The target is the C-terminal winged helix domain of RuvB, the bacterial motor protein that drives branch migration of Holliday junctions. The binder is a nanobody of 117 residues, a single antibody domain that usually meets its target through three loops, CDR1, CDR2 and CDR3. Both chains are numbered sequentially from their first residue, so the numbers do not follow an antibody scheme.

Target sequence: MIDNRAYKLLKRIYKKGRLPLLEISQITGVDEAKQPSSITSALKREKFISIWDTDKVIDELGDREWGGYAITLEGRAYVEKRRRETRNFWVPYSITTLVALLSLVTSIAEHWGTIMSWFAS

Starting nanobody: QVQLAESGGGLVQPGGSLRLSCSASGGSLSKYAVGWYRQAPGKQRELVASIYSGSTGYTNYADSVKGRFTISRDNVEKRVYLEMNNLKPEDTAVYYCNAFYPDEDYWGQGTQVTVSS

Structure prediction before any mutation:
């Protein structure tokens, strides 16, 4: 389980599949190249994001440029599960609220004629 | 295993200039985000300047050194430099090179910079 701030960052990465370090730093308010924020650390600890290196080879050893972070299959599954859990919580609540509102409207309609007859005289 | 070496420190008069250099043995600095940190006696280590991995070249500076210090990366020599201009006595500290990549965090042993008349 991750907190809402980490989930917000994870959703941003989910949307694009990956994000550059500069953009992640702007979201977290911490220079991620200096040290990872608590948010980024939590996502790495849960294995929801992984290191993303660009296709650009930058030295003779074959190292690639560190671009930022990418979402993992586990991270995608987590976002999709949490969206389903949010929907599954609110859909029954919405149905109950609509039924309650319909019942209220029906009750008012059934009694409105009686209530209004009191004033007609 | 990467080992970092700093060089270019020394004694300089106020208003003077120094150029610090950071190099790596056992690898290269190209994939790392590289930062220069400093620590004066009795104070906590603070970030002075950083430069992102590769050719993007994004840099960040502490407010106290903006306009006076410049961090740069030399792809040919595979070094990272800190050019320090208009040095002040409060810049006196041990300066450390840091190379950062997730799960890899390397520090040099430091180089002394002393600004004194």
């Amino acid at each position: 389980m991750i907190d809402n701030r980490a989930y917000k960052l994870l959703k941003r990465i989910y949307k694009k599949g990956r994000l550059p370090l500069l953009e992640i730093s702007q979201i977290t308010g911490v220079d991620e190249a200096k040290q990872p924020s608590s948010i980024t650390s939590a996502l790495k600890r849960e294995k929801f994001i992984s290191i993303w290196d660009t296709d650009k080879v930058i030295d003779e050893l074959g190292d690639r440029e560190w671009g930022g972070y990418a979402i993992t299959l586990e991270g995608r599954a987590y976002v999709e599960k949490r969206r389903r859990e949010t929907r599954n919580f609110w859909v029954p609540y919405s149905i109950t609220t609509l039924v309650a509102l319909l019942s209220l409207v029906t009750s008012i309609a059934e009694h409105w004629g009686t209530i209004m007859s009191w004033f007609a005289s | 295993q990467v080992q970092l070496a700093e060089s270019g420190g020394g004694l300089v008069q106020p208003g003077g200039s120094l150029r610090l250099s950071c190099s790596a043995s056992g690898g290269s600095l190209s994939k790392y985000a590289v930062g220069w940190y400093r620590q004066a006696p009795g104070k906590q280590r603070e970030l002075v300047a950083s430069i992102y991995s590769g050719s993007t070249g994004y840099t960040n500076y502490a407010d106290s050194v903006k306009g006076r210090f410049t961090i740069s990366r030399d792809n040919v020599e595979k070094r990272v430099y800190l050019e320090m201009n208009n040095l002040k006595p409060e810049d006196t500290a041990v300066y450390y090179c840091n190379a950062f990549y997730p799960d890899e965090d390397y520090w040099g042993q430091g180089t002394q910079v002393t600004v004194s008349s």

In the starting design, CDR1 included S28, S30, K31 and A33, CDR2 ran through S53, G54, S55 and T56, and CDR3 carried F100, Y101, P102 and D103. The model did not settle on a dependable placement for this nanobody against the target, so its starting contacts could not be read. Everything below, structures and outcomes alike, was computed, and nothing was measured at the bench. Each candidate was compared with the current lead, which at first was this starting design.

## Candidate 1: P102Y + D103L

This candidate made two neighboring replacements in CDR3, P102->Y and D103->L. The modelled interface deteriorated, and the starting design remained the current lead. The pair swapped a rigid proline for an aromatic ring and an acid for a greasy side chain, but neither old nor new residues had a reliable position on the target. The contacts therefore cannot explain the result or divide it between the two.

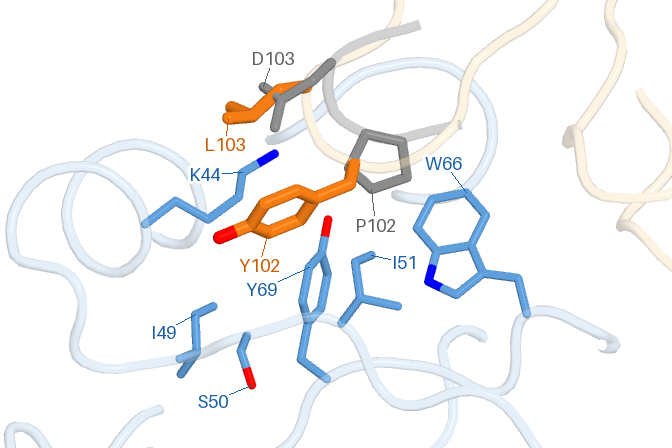
Close-up of P102->Y and D103->L, with the old side chains in gray, the new ones in orange and target residues K44, I49, S50, I51, W66 and Y69 in blue. Throughout, dashed lines are the polar contacts of just the one model drawn; some don't hold up in repeat predictions, and the text doesn't count them.

## Candidate 2: T56V

In CDR2, T56->V traded a hydroxyl for a methyl group at almost constant size. The modelled interface deteriorated, so the lead did not change. Valine cannot hydrogen bond through its side chain as threonine can, which may have mattered, but without a trustworthy placement this is only a possibility.

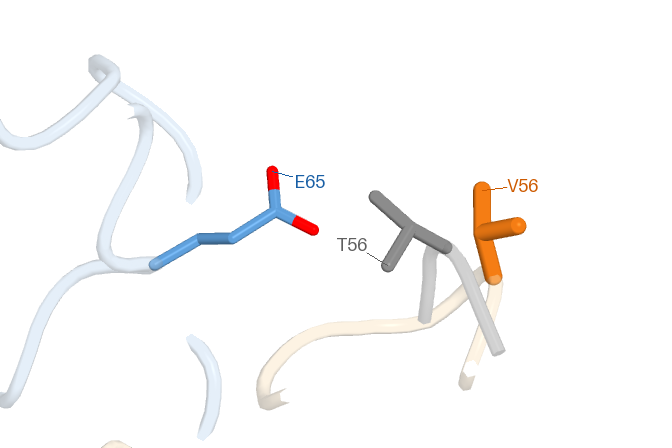
Close-up of T56->V, with target residue E65 drawn.

## Candidate 3: S55N

One residue earlier in CDR2, S55->N replaced a small polar side chain with a longer one, also polar. Again the modelled interface deteriorated, and the starting design was kept. No dependable contact was seen before or after, so the structures offer no explanation.

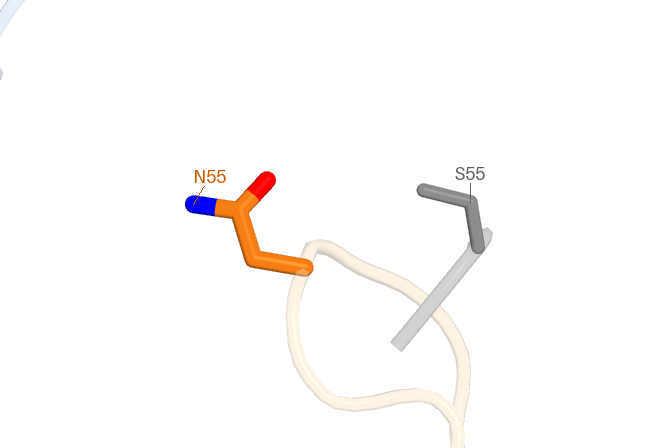
Close-up of S55->N, with the old binder laid onto the new pose and no target residue close enough to be drawn.

## Candidate 4: S53D

S53->D put a negative charge into CDR2. The modelled interface stayed about the same, and the lead was left as it was. The new aspartate made no lasting contact with the target, which fits an outcome with little movement in either direction.

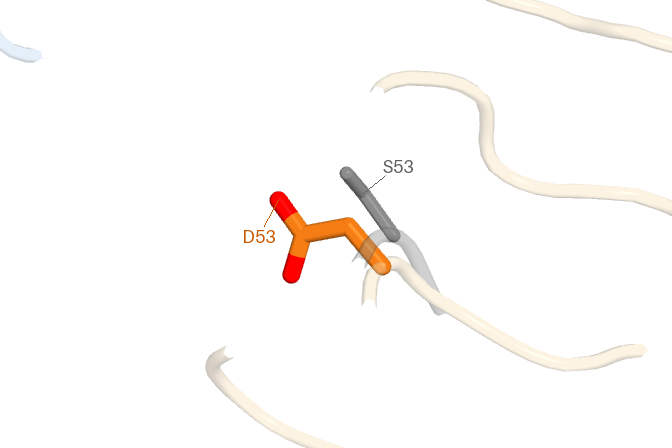
Close-up of S53->D, with the old binder laid onto the new pose and no target residue close enough to be drawn.

## Candidate 5: S30D + G54I + T56I

Three replacements came together here: S30->D in CDR1, and G54->I and T56->I in CDR2. The modelled interface deteriorated, and none of them was carried forward. They added one negative charge and two bulky greasy side chains, but none of the three sites had a reliable position before or after. Which of them did the harm remains open.

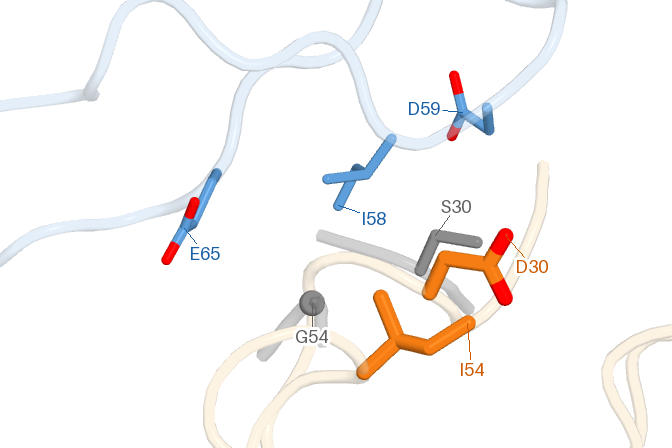
Close-up of S30->D and G54->I, with target residues I58, D59 and E65 drawn.

## Candidate 6: P102W

P102->W placed the largest aromatic side chain in CDR3. The modelled interface improved by a large margin, and this candidate became the current lead. W102 now had a readable position, lying against target residues K44, S50, I51 and Y69, while its backbone hydrogen bonded with target K44. A likely reason is that tryptophan offers a broad, flat surface that proline lacks. Candidate 1 had tried tyrosine here without success, but alongside D103->L, so it was not a clean comparison of the two rings.

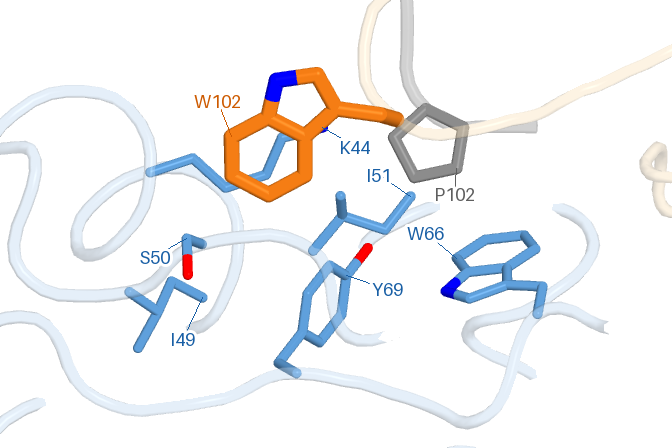
Close-up of P102->W, with target residues K44, I49, S50, I51, W66 and Y69 drawn.

## Candidate 7: G54Y

G54->Y exchanged the smallest residue in CDR2 for a large aromatic one. The modelled interface deteriorated severely, and the lead with W102 stood. In that lead, G54 came only lightly against target I58 and E65. With tyrosine there, the residue had no dependable placement. The simplest inference is that this close spot has little room for a bulky side chain.

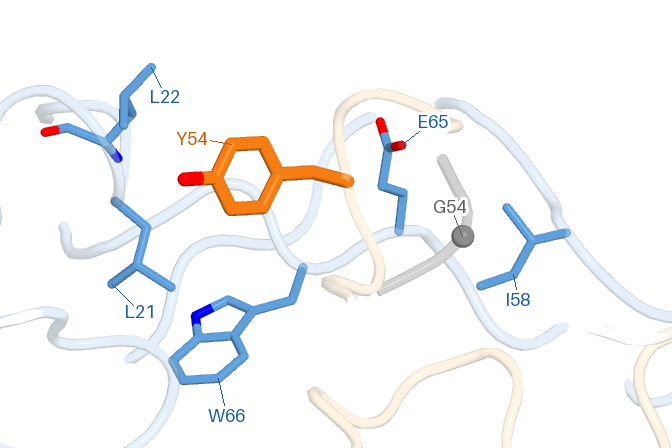
Close-up of G54->Y, with the variant laid onto the earlier design's pose and target residues L21, L22, I58, E65 and W66 drawn.

## Candidate 8: F100Y

F100->Y kept the aromatic ring in CDR3 and added a hydroxyl. The modelled interface held level, so the replacement was not adopted. F100 had rested against target A33, P36 and W66. Y100 kept all three, reached K34 and Q35 as well, and formed a hydrogen bond with target K44. The extra contacts brought no predicted gain, a reminder that a longer contact list is not in itself a better interface.

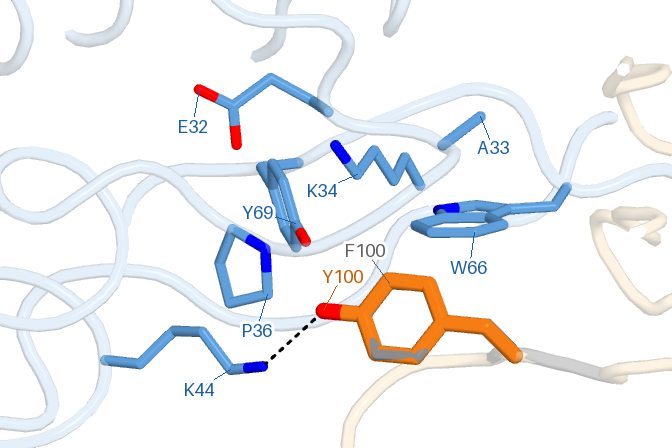
Close-up of F100->Y, with target residues E32, A33, K34, P36, K44, W66 and Y69 drawn.

## Candidate 9: Y58R + Y101V

This candidate joined Y58->R, at the end of CDR2, with Y101->V in CDR3. The modelled interface deteriorated severely, and both were dropped. In the lead, Y58 lay against target L22, while Y101 covered I51, D53 and W66 and hydrogen bonded with D53. Neither new residue could be placed reliably. Valine has neither a ring nor a hydroxyl to replace what Y101 supplied, which probably contributed, though the share owed to Y58->R is unknown.

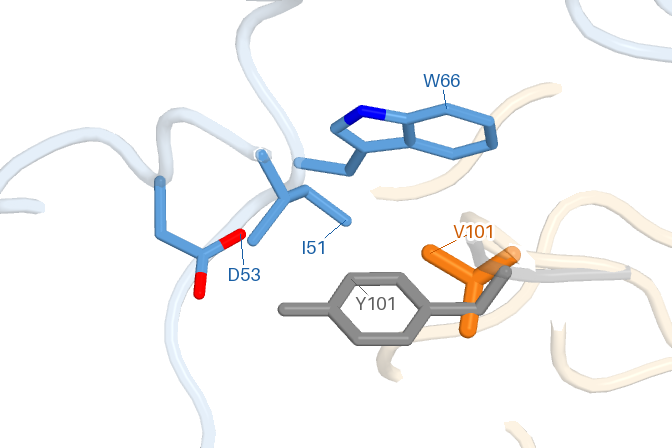
Close-up of Y101->V, with the variant laid onto the earlier design's pose and target residues I51, D53 and W66 drawn.

## Candidate 10: K31R + F100L + Y101F

Here K31->R in CDR1 was combined with F100->L and Y101->F in CDR3. The modelled interface deteriorated severely, and the lead was unchanged. K31 had lain along target D63, F100 against A33, P36 and W66, and Y101 over I51, D53 and W66 with its hydrogen bond to D53. All three positions lost their dependable placement. Phenylalanine keeps the ring of Y101 but not the hydroxyl, so the lost hydrogen bond is one suspect among three replacements.

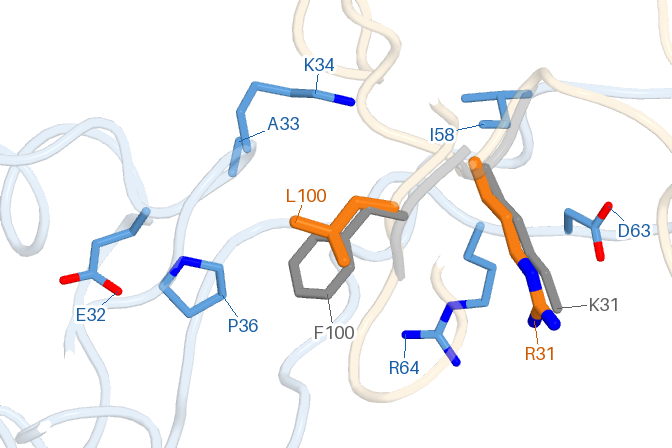
Close-up of F100->L and K31->R, with target residues E32, A33, K34, P36, I58, D63 and R64 drawn.

## Candidate 11: F100L

F100->L was now tried alone. The modelled interface was about the same, and the lead kept its phenylalanine. L100 rested against target K34 and P36, giving up A33 and W66. A greasy side chain of moderate size seems to be enough here. The result also suggests that the collapse of candidate 10 needed K31->R, Y101->F or the combination.

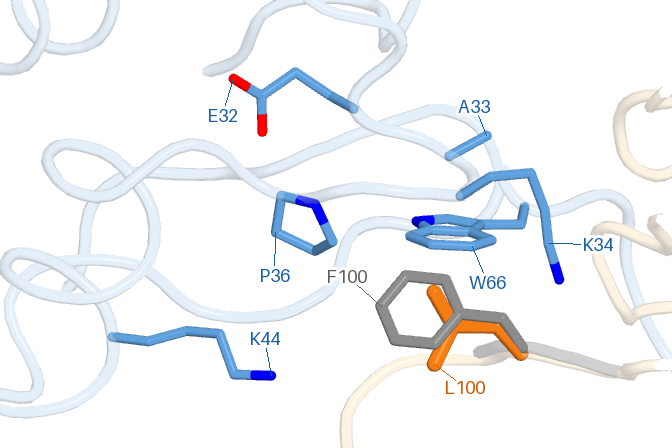
Close-up of F100->L, with target residues E32, A33, K34, P36, K44 and W66 drawn.

## Candidate 12: S28Y + Y58H + F100Y

Three replacements were made at once: S28->Y in CDR1, Y58->H in CDR2 and F100->Y in CDR3. The modelled interface improved, and all three passed into the new current lead. S28 had made one hydrogen bond with target D59. Y28 instead lay across D59, E60 and L61 and hydrogen bonded with E60. H58 kept the contact with target L22, and Y100 touched A33, K34, P36 and W66 while hydrogen bonding with K44. F100->Y alone had changed nothing, so the gain probably depended on S28->Y, Y58->H or the set acting together. The larger contact made by Y28 makes it a plausible contributor, not a proven one.

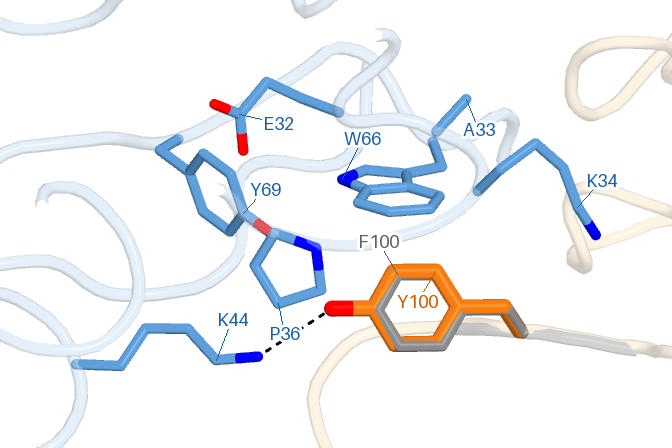
Close-up of F100->Y, with target residues E32, A33, K34, P36, K44, W66 and Y69 drawn.

## Candidate 13: Y101H

Y101->H replaced the tyrosine with a smaller, more polar ring. The modelled interface deteriorated, and Y101 was retained. H101 still touched target I51 and W66 and still hydrogen bonded with D53, but it no longer lay against D53. The smaller side chain probably covers this part of the target less fully.

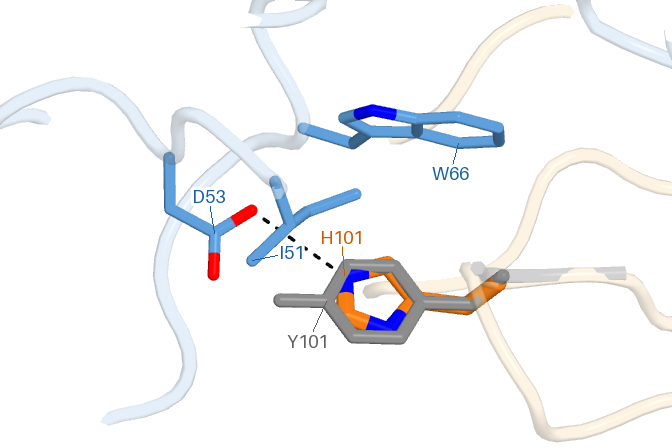
Close-up of Y101->H, with target residues I51, D53 and W66 drawn.

## Candidate 14: G54S + Y100D + D103T

This candidate combined G54->S in CDR2 with Y100->D and D103->T in CDR3. The modelled interface deteriorated, and the lead stayed in place. D100 formed a salt bridge with target K34 but gave up the contacts of Y100 with A33, P36 and W66 and its hydrogen bond with K44. S54 only skimmed E65 and W66, and T103 lost the slight touch D103 had made on K44. Elsewhere, binder S53 let go of target W66. One charge pair probably did not make up for the lost aromatic surface, though the other two replacements may have played a part.

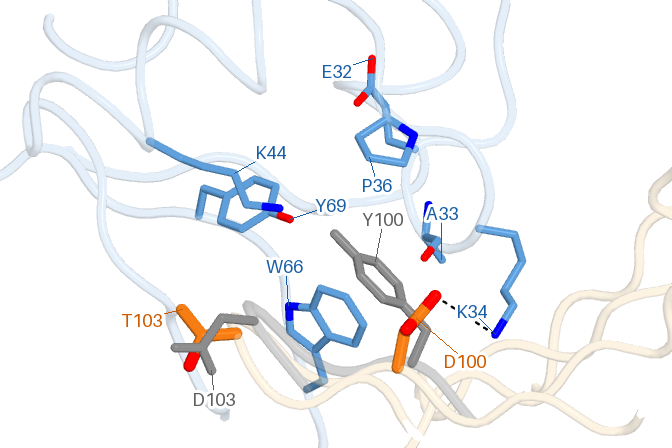
Close-up of Y100->D and D103->T, with target residues E32, A33, K34, P36, K44, W66 and Y69 drawn.

## Candidate 15: A33S + T56S

Two small residues were replaced by serine: A33->S in CDR1 and T56->S in CDR2. The modelled interface improved, and the pair joined the current lead. S33 kept the binder's contact with target A33 and W66 and added a side-chain hydrogen bond to the backbone of target A33. S56 touched target E65 more lightly than T56 had, with a slight contact to K56. The new hydrogen bond is the more visible gain, but the two replacements were never separated.

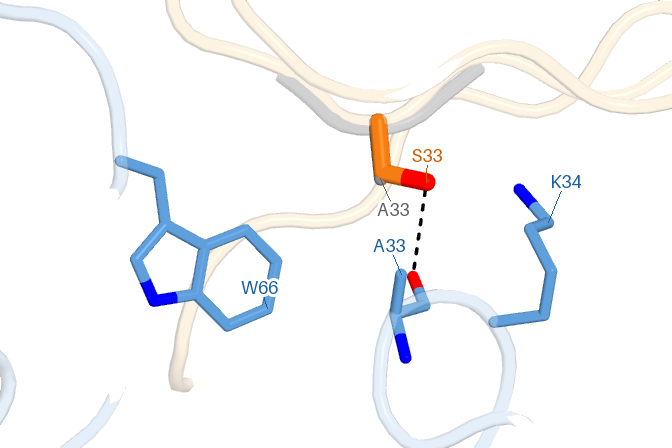
Close-up of A33->S, with target residues A33, K34 and W66 drawn.

## Candidate 16: G35S + Y100K + Y101L

G35->S in CDR1 was joined by Y100->K and Y101->L in CDR3. The modelled interface deteriorated severely, and nothing was carried forward. G35 had made only a slight contact with target K34, while the two tyrosines had covered A33, K34, P36, I51, D53 and W66 and hydrogen bonded with K44 and D53. None of the new residues could be placed with confidence. Losing two aromatic rings at once is a likely cause, and a lysine facing target K34 and K44 would also be expected to suffer charge repulsion.

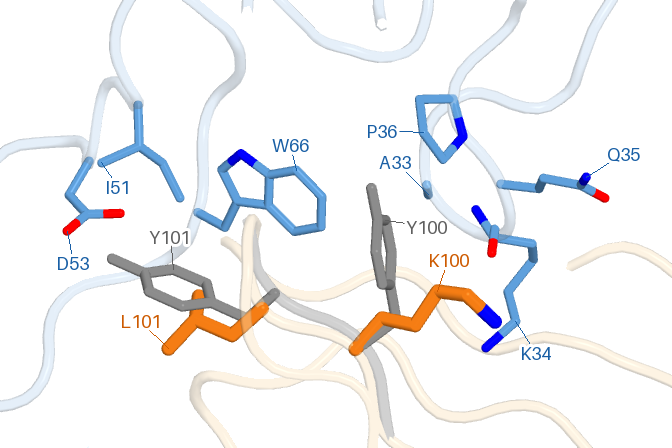
Close-up of Y100->K and Y101->L, with the variant laid onto the earlier design's pose and target residues A33, K34, Q35, P36, I51, D53 and W66 drawn.

## Candidate 17: V34D + S50W

This candidate paired V34->D in CDR1 with S50->W at the start of CDR2. The modelled interface deteriorated severely, and the lead was kept. V34 had brushed target K34, and S50 had lain against the same lysine. Both lost any reliable position. An acid near a lysine might look attractive on charge alone, so the bulk of tryptophan in place of serine may be the larger problem, but the pair cannot be untangled.

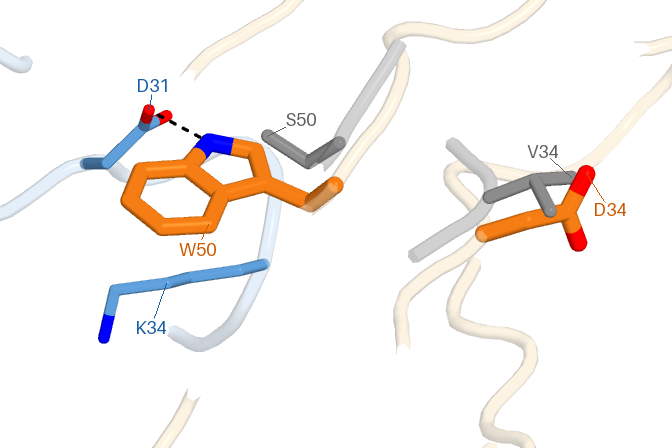
Close-up of S50->W and V34->D, with target residues D31 and K34 drawn.

## Candidate 18: Y100M + Y101W

Both CDR3 tyrosines changed, Y100->M and Y101->W. The modelled interface deteriorated severely, and the tyrosines stayed. Their contacts with target A33, K34, P36, I51, D53 and W66, and their hydrogen bonds with K44 and D53, could no longer be placed. Both new side chains are large and largely greasy, so hydrophobic bulk alone apparently did not stand in for this pair of tyrosines.

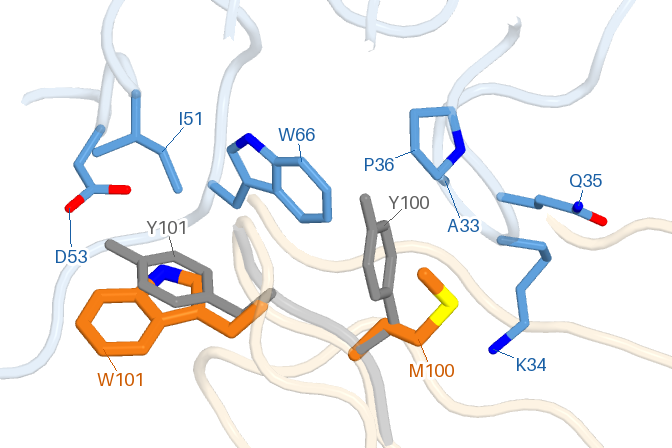
Close-up of Y100->M and Y101->W, with the variant laid onto the earlier design's pose and target residues A33, K34, Q35, P36, I51, D53 and W66 drawn.

## Candidate 19: Y28R + Y100A

Y28->R in CDR1 was combined with Y100->A in CDR3. The modelled interface deteriorated severely, and the lead did not move. R28 formed salt bridges with target D59 and D63 and stayed against L61, but A100 only grazed A33, K34 and W66. Binder S30 also lost its contact with I58 and D59, and S33 lost its hydrogen bond. New hydrogen bonds from Y52 to target S25 and from the backbone of N98 to target K34 did not compensate. The loss of side-chain surface at position 100 is a reasonable explanation, with the effect of Y28->R unresolved.

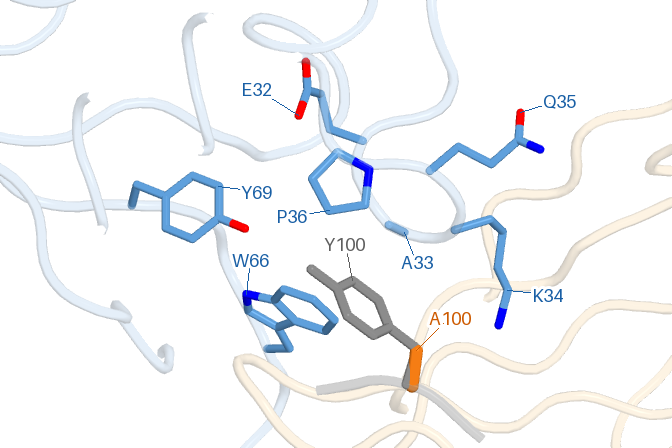
Close-up of Y100->A, with target residues E32, A33, K34, Q35, P36, W66 and Y69 drawn.

## The final design

The best design overall was the lead set by candidate 15, which carried S28->Y, A33->S, T56->S, Y58->H, F100->Y and P102->W. Its modelled interface was far better than that of the starting design, though the confidence in it was only moderate.

Final nanobody: QVQLAESGGGLVQPGGSLRLSCSASGGYLSKYSVGWYRQAPGKQRELVASIYSGSSGHTNYADSVKGRFTISRDNVEKRVYLEMNNLKPEDTAVYYCNAYYWDEDYWGQGTQVTVSS

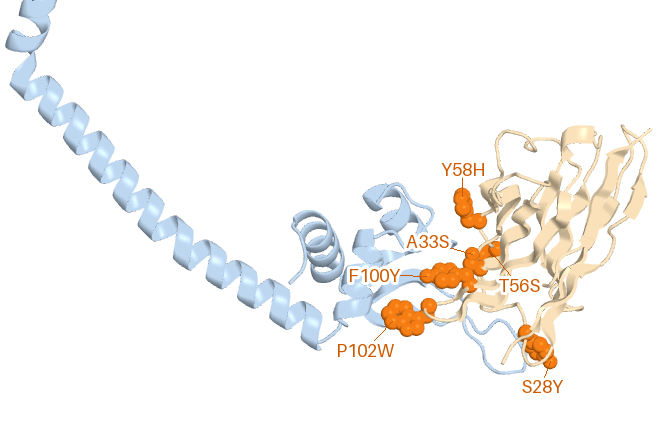
The whole final complex, with the target in pale blue, the binder in pale orange and the side chains that differ from the start as orange spheres.

## What this target wants from a binder

The predictions favor an aromatic CDR3 set against a mixed greasy and charged surface. Position 102 carries the clearest lesson: tryptophan, tested alone, gave a large gain by covering target K44, S50, I51 and Y69. Position 101 favors tyrosine, which pairs a ring over I51, D53 and W66 with a hydrogen bond to D53. Histidine alone was worse there, and valine, phenylalanine, leucine and tryptophan all appeared in combinations that failed badly.

Position 100 is more forgiving. Phenylalanine, tyrosine and leucine were predicted to be about equal when swapped singly, so it seems to need a greasy or aromatic side chain of fair size. Aspartate, lysine, methionine and alanine all came in worse combinations, so the evidence against each is indirect.

In CDR1, tyrosine at 28 suits the stretch D59, E60 and L61, and serine at 33 can hydrogen bond with the backbone of target A33. Both arrived in groups that improved the interface, so their separate worth is unproven. The acidic residues D59, E60 and D63 also make positive charge reasonable nearby. In the final model K31 lies along D63 and K78 forms a salt bridge with E60, yet arginine at 28 did not rescue a candidate that had lost its tyrosine at 100.

CDR2 favors compact side chains where it runs close to the target. Tyrosine at 54 was clearly harmful on its own, and the failure with tryptophan at 50 points the same way, though V34->D came with it. The things to avoid are bulk at 54, the loss of tyrosine at 101, and trading broad contact at 100 for a single charge pair.